The target is an IS30 family transposase from an unclassified Cryobacterium, possibly just one domain of it.

Target sequence: MKDRPAEADDRQTPGHWAGDMIVGRYSASHIVTLVERHSRLLIAIPLPLGAKSERVIAALIDVFNKLPEPLRRTSTWDRGTEMVRHADFTAATGVPVFFCEAYSPWQRGTNENTNGLLRQYLPKSTDLNLTSATRLEEIVTELNDRPRRALKWQTPHEVYNAAVLASTA

Starting minibinder: QKEDDEKLEKQFEKEFKEFEKEFKKEKKKFKKPNKSSNSDDSKTEKEDFKGFKKAYKYAKKLYKKFKSSPDPRERRFFYRDFRDLLE

Modelled complex:
């Protein structure tokens, strides 16, 4: 019964994010994905100027500094290449970065499911730089407003917003 | 391959009917007098059922769109959205 999932612990502790990246046509376009593990809330961050670590870190700093402090507790990644400058990110945000162990896909399960859903709208042949900001937001909103059995039929937006409200007391 | 649409339709119909049965079973619990309206358990069950009802309406909409869509790619999208609801 080791399988008490991180979600059981994360159900009561908002602010733990899982990060990953989806790659478009010819590995030439990129979107960073962040999933809040308690709520399943998705944030998608396009990288129109490329996916070098400096640009990834700058985009992440901008996003995380806009989050309420109780909702930016950790960030977990399965690969270190996009996060080679993670010390700069932590210095700017106060958010520690953790890396999944090699060959431990269960540590990444939430992001793999979310990336699969995004690929439905953004197939691997897509130039992600041509996806408009409005279109990307429509996709993200549709996923965040979808009720989930795992959330007792609440949506990711509803669960996340409740955590935000609780944190502003 | 050329029968993929028929397999998908049978699979979605089976799963939607199972989900609909689950919803109707849960709906009957809220029509029978079995708890005080002031119970904390009753309040939690009411909130859970409200979300379940929203999910059922969404699933029903997906299934209707699936049945009326001539486009195999749209049909796969509607089914994928239905599966995501359940996970």
């Amino acid at each position: 019964m080791k399988d008490r999932p991180a979600e059981a612990d994360d159900r009561q502790t908002p602010g733990h994010w899982a990060g990953d990246m989806i790659v478009g046509r010819y590995s030439a376009s990129h979107i960073v994905t962040l999933v809040e593990r308690h709520s399943r809330l998705l944030i998608a961050i396009p990288l129109p100027l490329g996916a070098k670590s400096e640009r990834v870190i700058a985009a992440l700093i901008d996003v995380f500094n806009k989050l309420p402090e109780p909702l930016r507790r950790t960030s977990t990644w399965d690969r270190g290449t996009e996060m080679v400058r993670h010390a700069d990110f932590t210095a700017a945000t106060g958010v520690p970065v953790f890396f999944c162990e090699a060959y431990s896909p269960w540590q990444r399960g939430t992001n793999e499911n979310t990336n699969g859903l995004l690929r439905q709208y953004l197939p691997k042949s897509t130039d992600l730089n041509l996806t408009s900001a409005t279109r990307l937001e429509e996709i993200v909103t549709e996923l965040n407003d979808r009720p989930r059995r795992a959330l007792k039929w609440q949506t990711p937006h509803e669960v996340y917003n409740a955590a935000v409200l609780a944190s502003t007391a | 391959q050329k029968e993929d649409d028929e397999k998908l339709e049978k699979q979605f119909e089976k799963e939607f009917k199972e989900f609909e049965k689950e919803f109707k079973k849960e709906k009957k619990k809220f029509k029978k007098p079995n708890k005080s309206s002031n119970s904390d358990d009753s309040k939690t069950e009411k909130e859970d059922f409200k979300g379940f009802k929203k999910a059922y309406k969404y699933a029903k909409k997906l299934y209707k769109k699936f049945k009326s869509s001539p486009d195999p790619r749209e049909r796969r999208f509607f089914y994928r959205d239905f599966r995501d609801l359940l996970e």

All structures and outcomes described here came from computation, with no experimental measurement.

## Variant 1: Phe52Val and Leu85Lys

With the binder substitutions Phe52Val and Leu85Lys, computed binding fell sharply from that of the starting design, the first incumbent. Phe52, in helix 2, had rested against target Trp153. Leu85, in helix 3, had touched target Pro147 and Trp153 and made a backbone hydrogen bond with Arg149. The variant could not be placed reliably, and the loss could not be apportioned between the two changes.

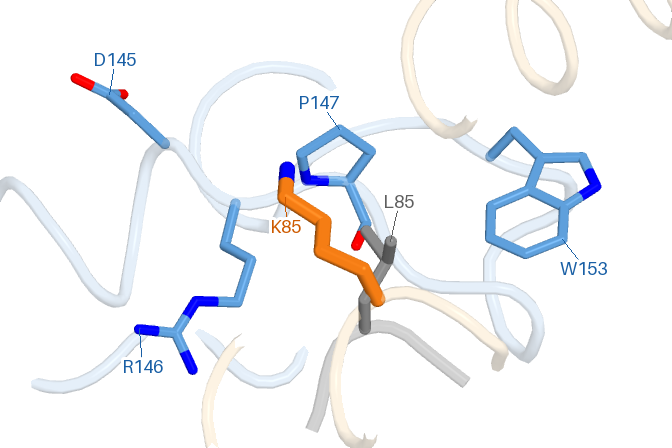
Leu85Lys near target Asp145, Arg146, Pro147 and Trp153, with the variant laid onto the earlier pose, the old side chain gray, the new one orange and target residues blue. The close-ups each come from a single predicted structure, whose polar contacts are dashed; the discussion ignores those that don't recur across predictions.

## Variant 2: Phe52Val

Phe52Val alone was far inferior by the score. Again there was no trustworthy pose, so this substitution was enough to undo the modelled interface. Valine is hydrophobic but short, and probably could not cover target Trp153 as the phenyl ring had.

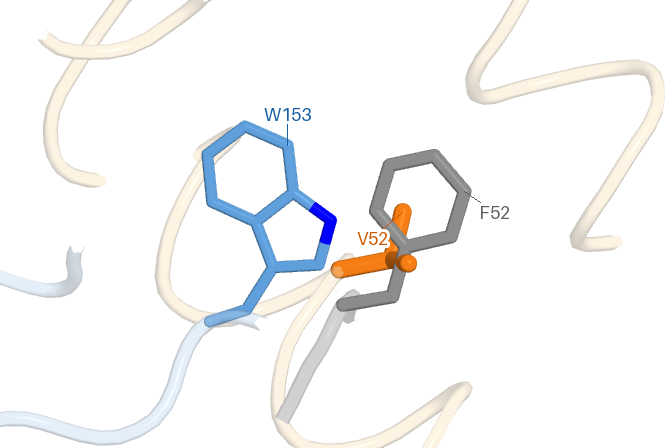
Phe52Val beside target Trp153.

## Variant 3: Asp84Trp

Asp84Trp, in helix 3, raised computed binding and became the incumbent. The aspartate had touched target Leu117 and formed salt bridges with Arg146 and Arg148. Tryptophan lay against all three, reached Asn113 and Leu143 as well, and had a backbone hydrogen bond with Arg148. Arginines offer long aliphatic stems and flat guanidinium groups to an aromatic ring, and this broader packing apparently outweighed the lost charge pairs.

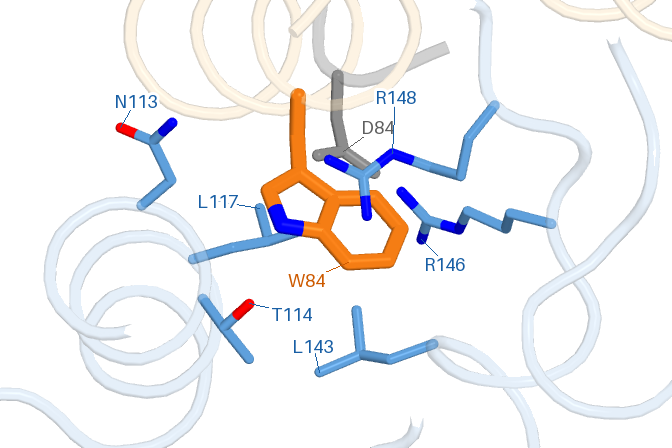
Asp84Trp among target Asn113, Thr114, Leu117, Leu143, Arg146 and Arg148.

## Variant 4: Glu22Arg

Glu22Arg, in helix 1, sent computed binding down steeply. The glutamate had formed a salt bridge with target Arg149, and the variant had no dependable placement. Reversing the charge presumably exchanged an attraction for a repulsion.

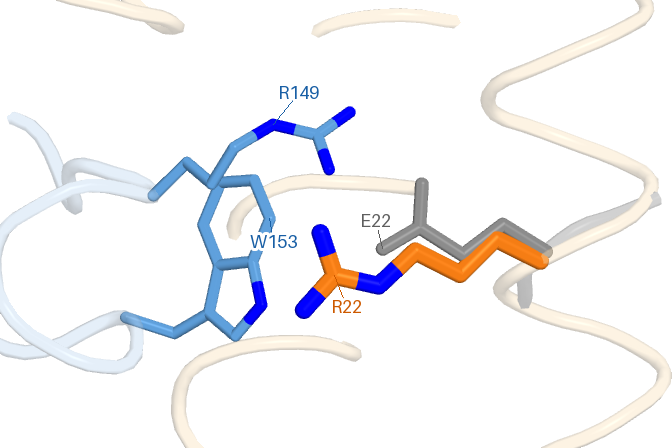
Glu22Arg near target Arg149 and Trp153, with the variant laid onto the earlier pose.

## Variant 5: Asp81Leu

The helix 3 substitution Asp81Leu was superior by the score and was carried forward. The aspartate's salt bridge with target Arg146 gave way to a leucine contact with Leu117, and the binder's Phe77 and Arg80 also came to rest on that target residue. A hydrophobic cluster around Leu117 seemed to be worth more than the ion pair.

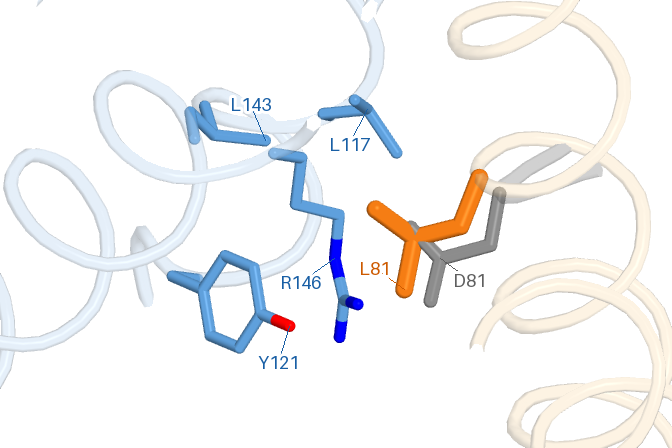
Asp81Leu among target Leu117, Tyr121, Leu143 and Arg146.

## Variant 6: Gly51Asn

Computed binding went up with Gly51Asn, in helix 2, making this the new incumbent. Glycine had only grazed target Pro147 and Trp153, whereas asparagine had a side chain to lay against Trp153, which may explain the gain. Further away, binder Arg80 acquired a backbone hydrogen bond with target Asn113, and binder Glu87 switched its hydrogen bond from target Asn113 to Asn111.

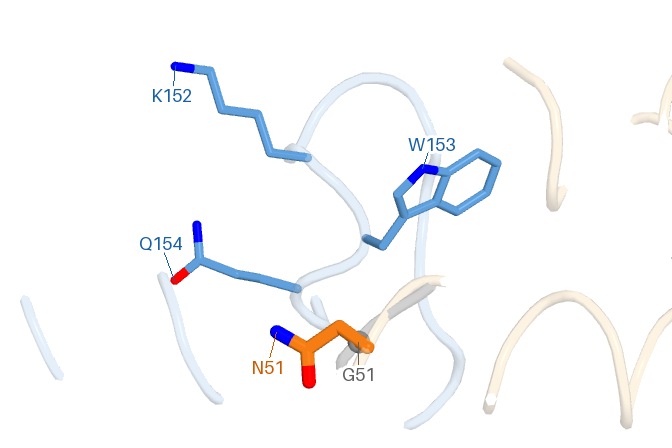
Gly51Asn beside target Lys152, Trp153 and Gln154.

## Variant 7: Phe19His

Phe19His, in helix 1, proved far inferior to the incumbent by the score. Histidine still met target Trp153, as phenylalanine had, and binder Leu86 joined it there. Binder Arg80 lost its packing on target Asn113, and binder Glu87 its hydrogen bond to Asn111. These shifts hardly explained so large a drop, though a smaller, more polar ring may be a poor partner for the indole.

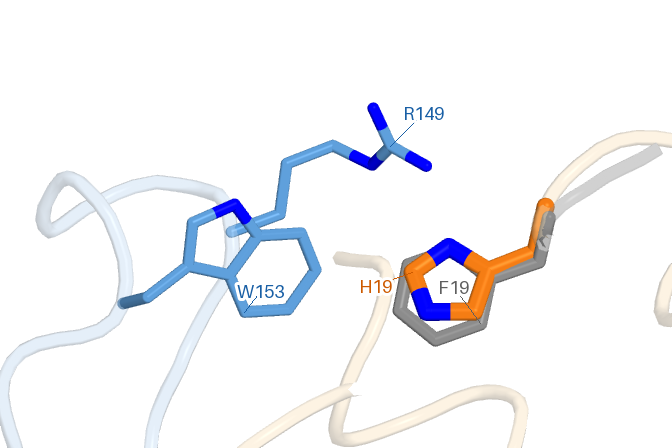
Phe19His beside target Arg149 and Trp153.

## Variant 8: Leu81Met

Leu81Met lowered computed binding. Both side chains touched target Leu117, but the neighbouring contacts rearranged. Binder Trp84 traded target Thr114 for Asn113, binder Glu87 moved from Asn111 to Asn113, and binder Arg80 lost its backbone hydrogen bond with Asn113. Branched leucine perhaps held this part of helix 3 in place better than flexible methionine.

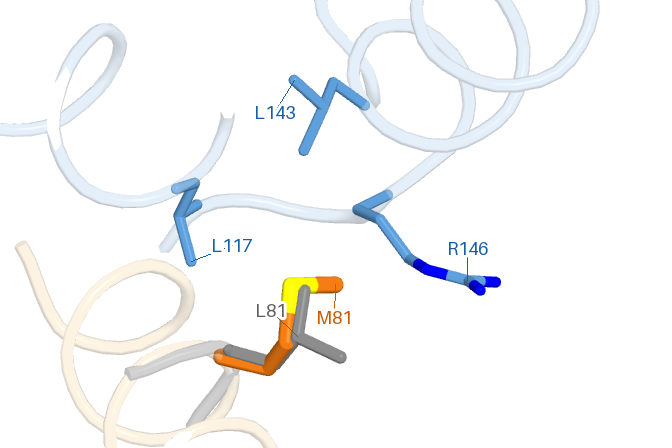
Leu81Met among target Leu117, Leu143 and Arg146.

## Variant 9: Arg80Glu

By the score, Arg80Glu in helix 3 was inferior. Arginine had stretched across target Asn113, Gly116 and Leu117, with a backbone hydrogen bond to Asn113, while glutamate merely brushed Leu117. Binder Trp84 also lost target Thr114, and binder Glu87 its bond to Asn111. The shorter, acidic side chain probably could not cover the same stretch of target helix.

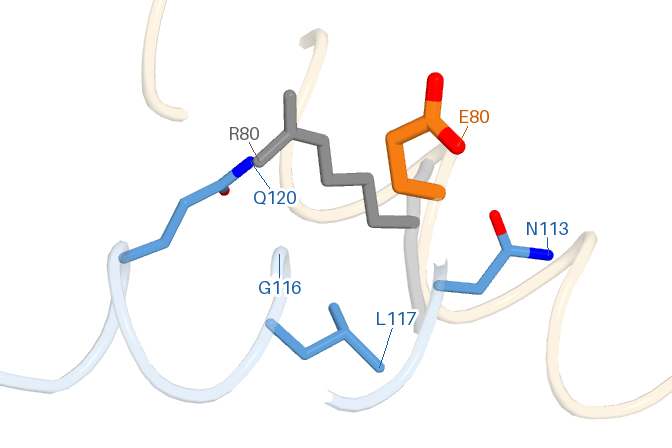
Arg80Glu near target Asn113, Gly116, Leu117 and Gln120.

## Variant 10: Leu85Trp

A large fall in computed binding followed Leu85Trp. Leucine had sat against target Pro147, its backbone hydrogen-bonded to that of Arg149, and no credible complex was obtained with tryptophan. Where the two main chains came this close, there was probably no room for an indole.

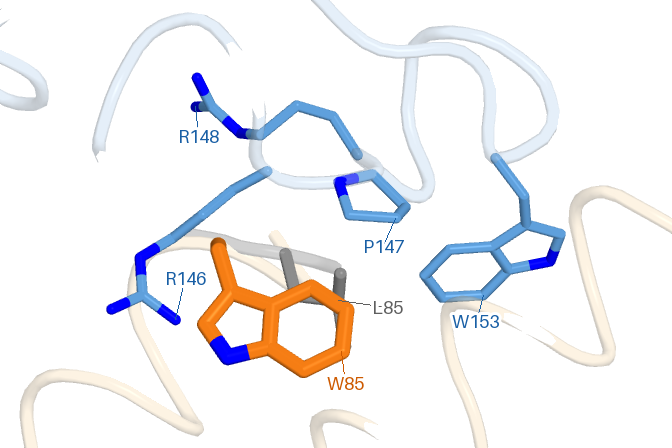
Leu85Trp near target Arg146, Pro147, Arg148 and Trp153.

## Variant 11: Phe52Met

Phe52Met was inferior by the score. Methionine preserved the contact with target Trp153, which binder Leu86 now also touched, while binder Arg80 stopped packing against Asn113. Taken with the valine result, this suggested that a long hydrophobic side chain could maintain the pose, but that a flat ring matched the indole better.

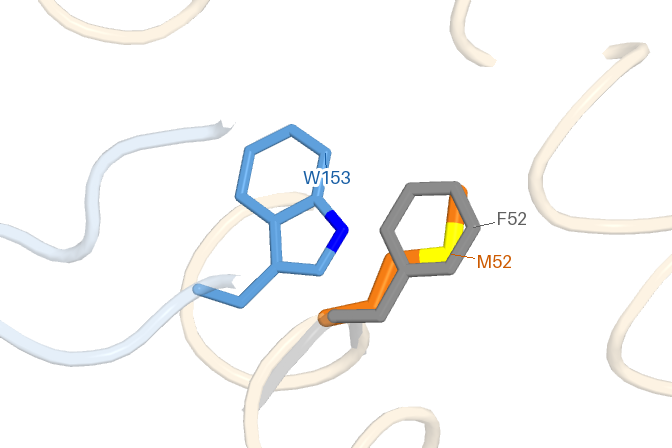
Phe52Met beside target Trp153.

## Variant 12: Phe19Val

With Phe19Val, computed binding dropped a long way. Valine no longer reached target Trp153 and only skimmed Arg149. Binder Arg80 gave up its packing on target Asn113 and hydrogen-bonded to Gln120. Since neither histidine's ring nor valine's hydrophobicity had sufficed, position 19 appeared to need a side chain both large and nonpolar.

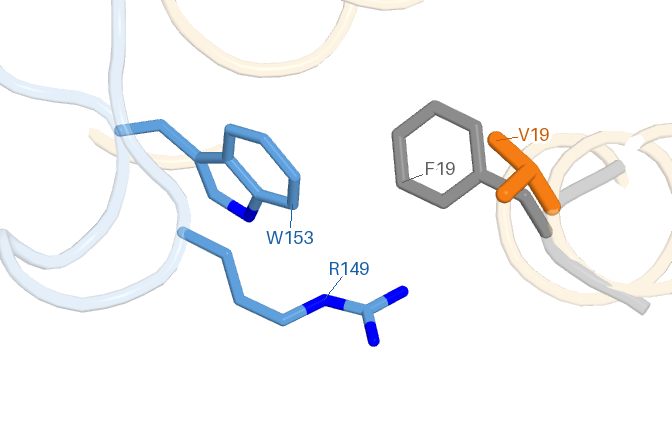
Phe19Val beside target Arg149 and Trp153.

## Variant 13: Glu22Ser and Arg73Phe

Together, Glu22Ser and Arg73Phe were markedly inferior by the score. Serine lost the salt bridge to target Arg149 and found no lasting partner. In helix 3, Phe73 was as marginal a neighbour of target Gln120 as the arginine had been. Binder Arg80 shifted from target Asn113 to Gln120, and binder Trp84 lost Thr114. Given Glu22Arg, the missing salt bridge was the likelier cause, although neither substitution was tested alone.

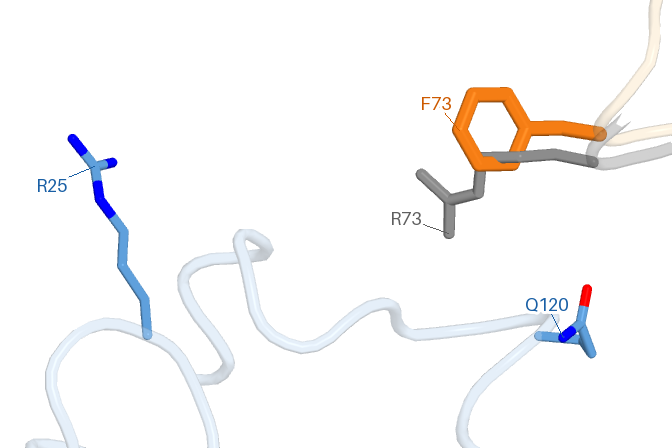
Arg73Phe near target Arg25 and Gln120.

## Variant 14: Phe19Ala and Phe52Glu

Combining Phe19Ala with Phe52Glu reduced computed binding drastically. Both phenyl rings that had lain against target Trp153 were gone, one replaced by a methyl group and the other by a charged side chain, and the pose became uncertain. This agreed with the earlier results at both positions, without separating the two effects.

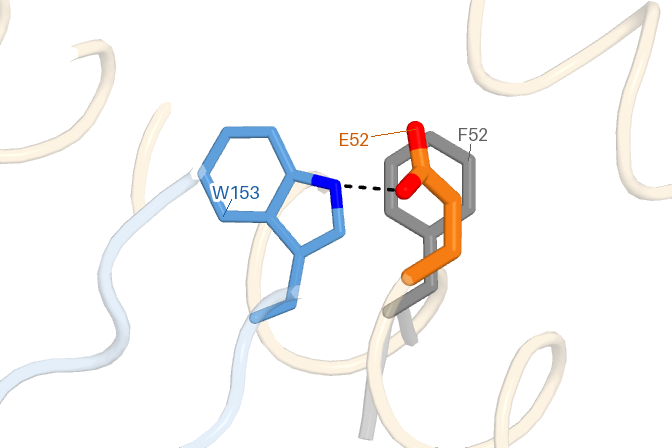
Phe52Glu beside target Trp153.

## Variant 15: Arg80Gln and Leu81Trp

Computed binding went down with Arg80Gln and Leu81Trp. Gln80 kept target Gly116 and Leu117 but lost the arginine's contacts with Asn113. Trp81 extended beyond target Leu117 to Tyr121, Glu142, Leu143 and Arg146, and hydrogen-bonded to Tyr121. A wider footprint thus did not guarantee a better design. The ring may have crowded the site, or the loss of arginine may have masked a benefit.

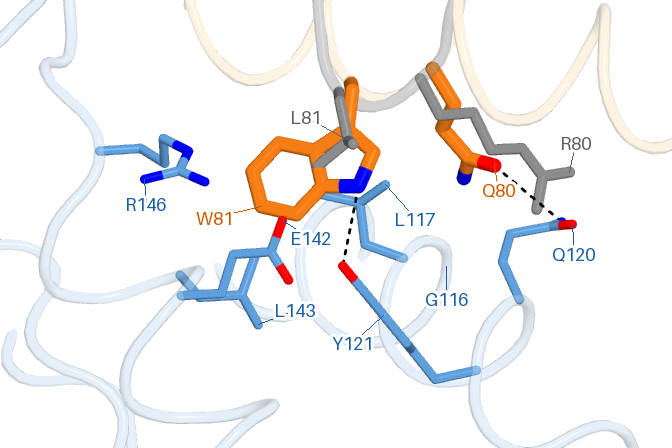
Leu81Trp and Arg80Gln among target Gly116, Leu117, Gln120, Tyr121, Glu142, Leu143 and Arg146.

## Variant 16: Leu86Gln and Glu87Gln

Leu86Gln and Glu87Gln, at the binder's C-terminus, were jointly superior by the score, and both entered the incumbent. Leu86 had made a backbone hydrogen bond with target Arg149, whereas Gln86 could bond to it through its side chain. Glu87 had been hydrogen-bonded to target Asn111 and the backbone of Ala150, while Gln87 bonded to and lay against Asn113. Binder Trp84 gained contact with Asn113 as binder Arg80 lost it. Neutral amides plausibly suited this polar edge, though their separate contributions were unknown.

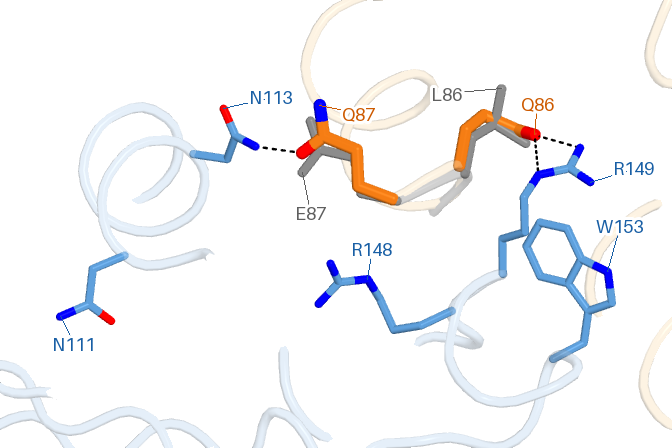
Glu87Gln and Leu86Gln near target Asn111, Asn113, Arg148, Arg149 and Trp153.

## Variant 17: Leu85Ala

Leu85Ala left computed binding essentially unchanged, and the incumbent stood. Alanine retained the backbone hydrogen bond with target Arg149 and touched Arg146. Binder Lys54 gained contact with target Pro147 and a salt bridge with Glu158, and binder Tyr58 exchanged a hydrogen bond to Arg146 for packing on Pro147. Binder Gln87 stopped packing on Asn113. Position 85 seemed by now to contribute mainly through its backbone, tolerating less bulk but not more.

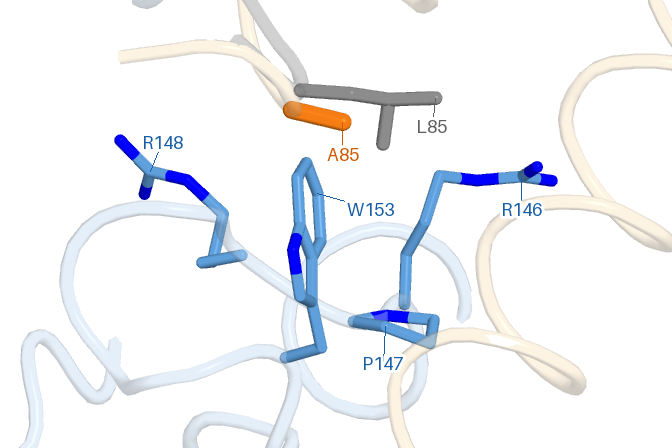
Leu85Ala near target Arg146, Pro147, Arg148 and Trp153.

## Variant 18: Lys54Arg, Phe77Leu and Leu85Ala

With Lys54Arg, Phe77Leu and Leu85Ala, computed binding rose, and all three were kept. In helix 2, Lys54 had had no stable partner, but Arg54 lay on target Pro147, hydrogen-bonded to the Trp153 backbone and paired with Glu158. Leu77, in helix 3, kept target Gln120 and Tyr121 while giving up Leu117. Ala85 again touched Arg146 and held its backbone bond. Binder Tyr58 moved from target Arg146 to Pro147, and binder Leu81 picked up Arg146.

Because Leu85Ala alone had been neutral, the gain probably involved one or both of the other substitutions. Arg54 was an appealing explanation, but it was never isolated, and lysine had also reached Glu158 once Ala85 was present.

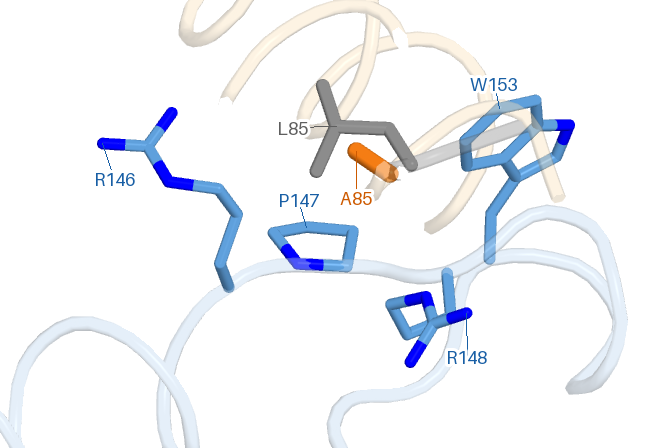
Leu85Ala near target Arg146, Pro147, Arg148 and Trp153.

## What the predictions favored

Variant 18 was the best design overall, far superior to the start by the score and with a confidently predicted interface. It carried Gly51Asn, Lys54Arg, Phe77Leu, Asp81Leu, Asp84Trp, Leu85Ala, Leu86Gln and Glu87Gln.

Final sequence: QKEDDEKLEKQFEKEFKEFEKEFKKEKKKFKKPNKSSNSDDSKTEKEDFKNFKRAYKYAKKLYKKFKSSPDPRERRLFYRLFRWAQQ

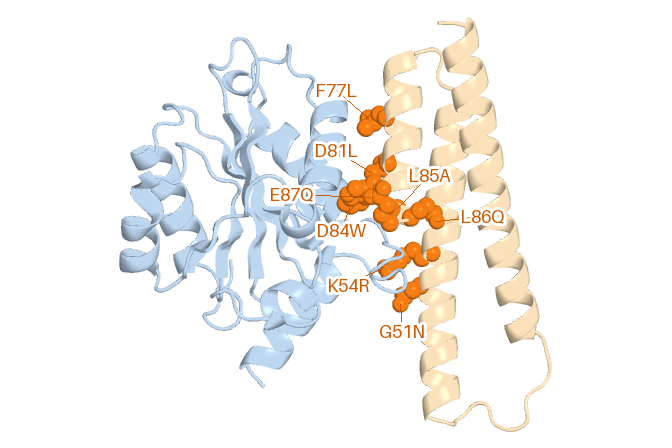
The whole final complex, with the target pale blue, the binder pale orange and the side chains that differ from the start as orange spheres.

Around target Trp153, the predictions favored phenylalanine at binder positions 19 and 52, supported by Ala55 and by asparagine in place of glycine at 51. Beside that cluster they favored an acidic residue at 22, paired with target Arg149.

Along helix 3, they favored tryptophan at 84, spread over target Leu117, Leu143, Arg146 and Arg148, and leucine at 81, against Leu117. Both outperformed aspartates that had made salt bridges, so a nearby target arginine did not always call for an acid. Arginine was preferred at 80, and alanine or leucine suited 85, where the backbone bonded to target Arg149. Arg54 facing target Glu158, Leu77 against Gln120 and Tyr121, and the glutamines at 86 and 87 were favored only as parts of combinations.

The changes to avoid, by these predictions, were smaller or more polar replacements for Phe19 and Phe52, a positive charge at 22, glutamate at 80, methionine in place of Leu81, and a bulky ring at 85.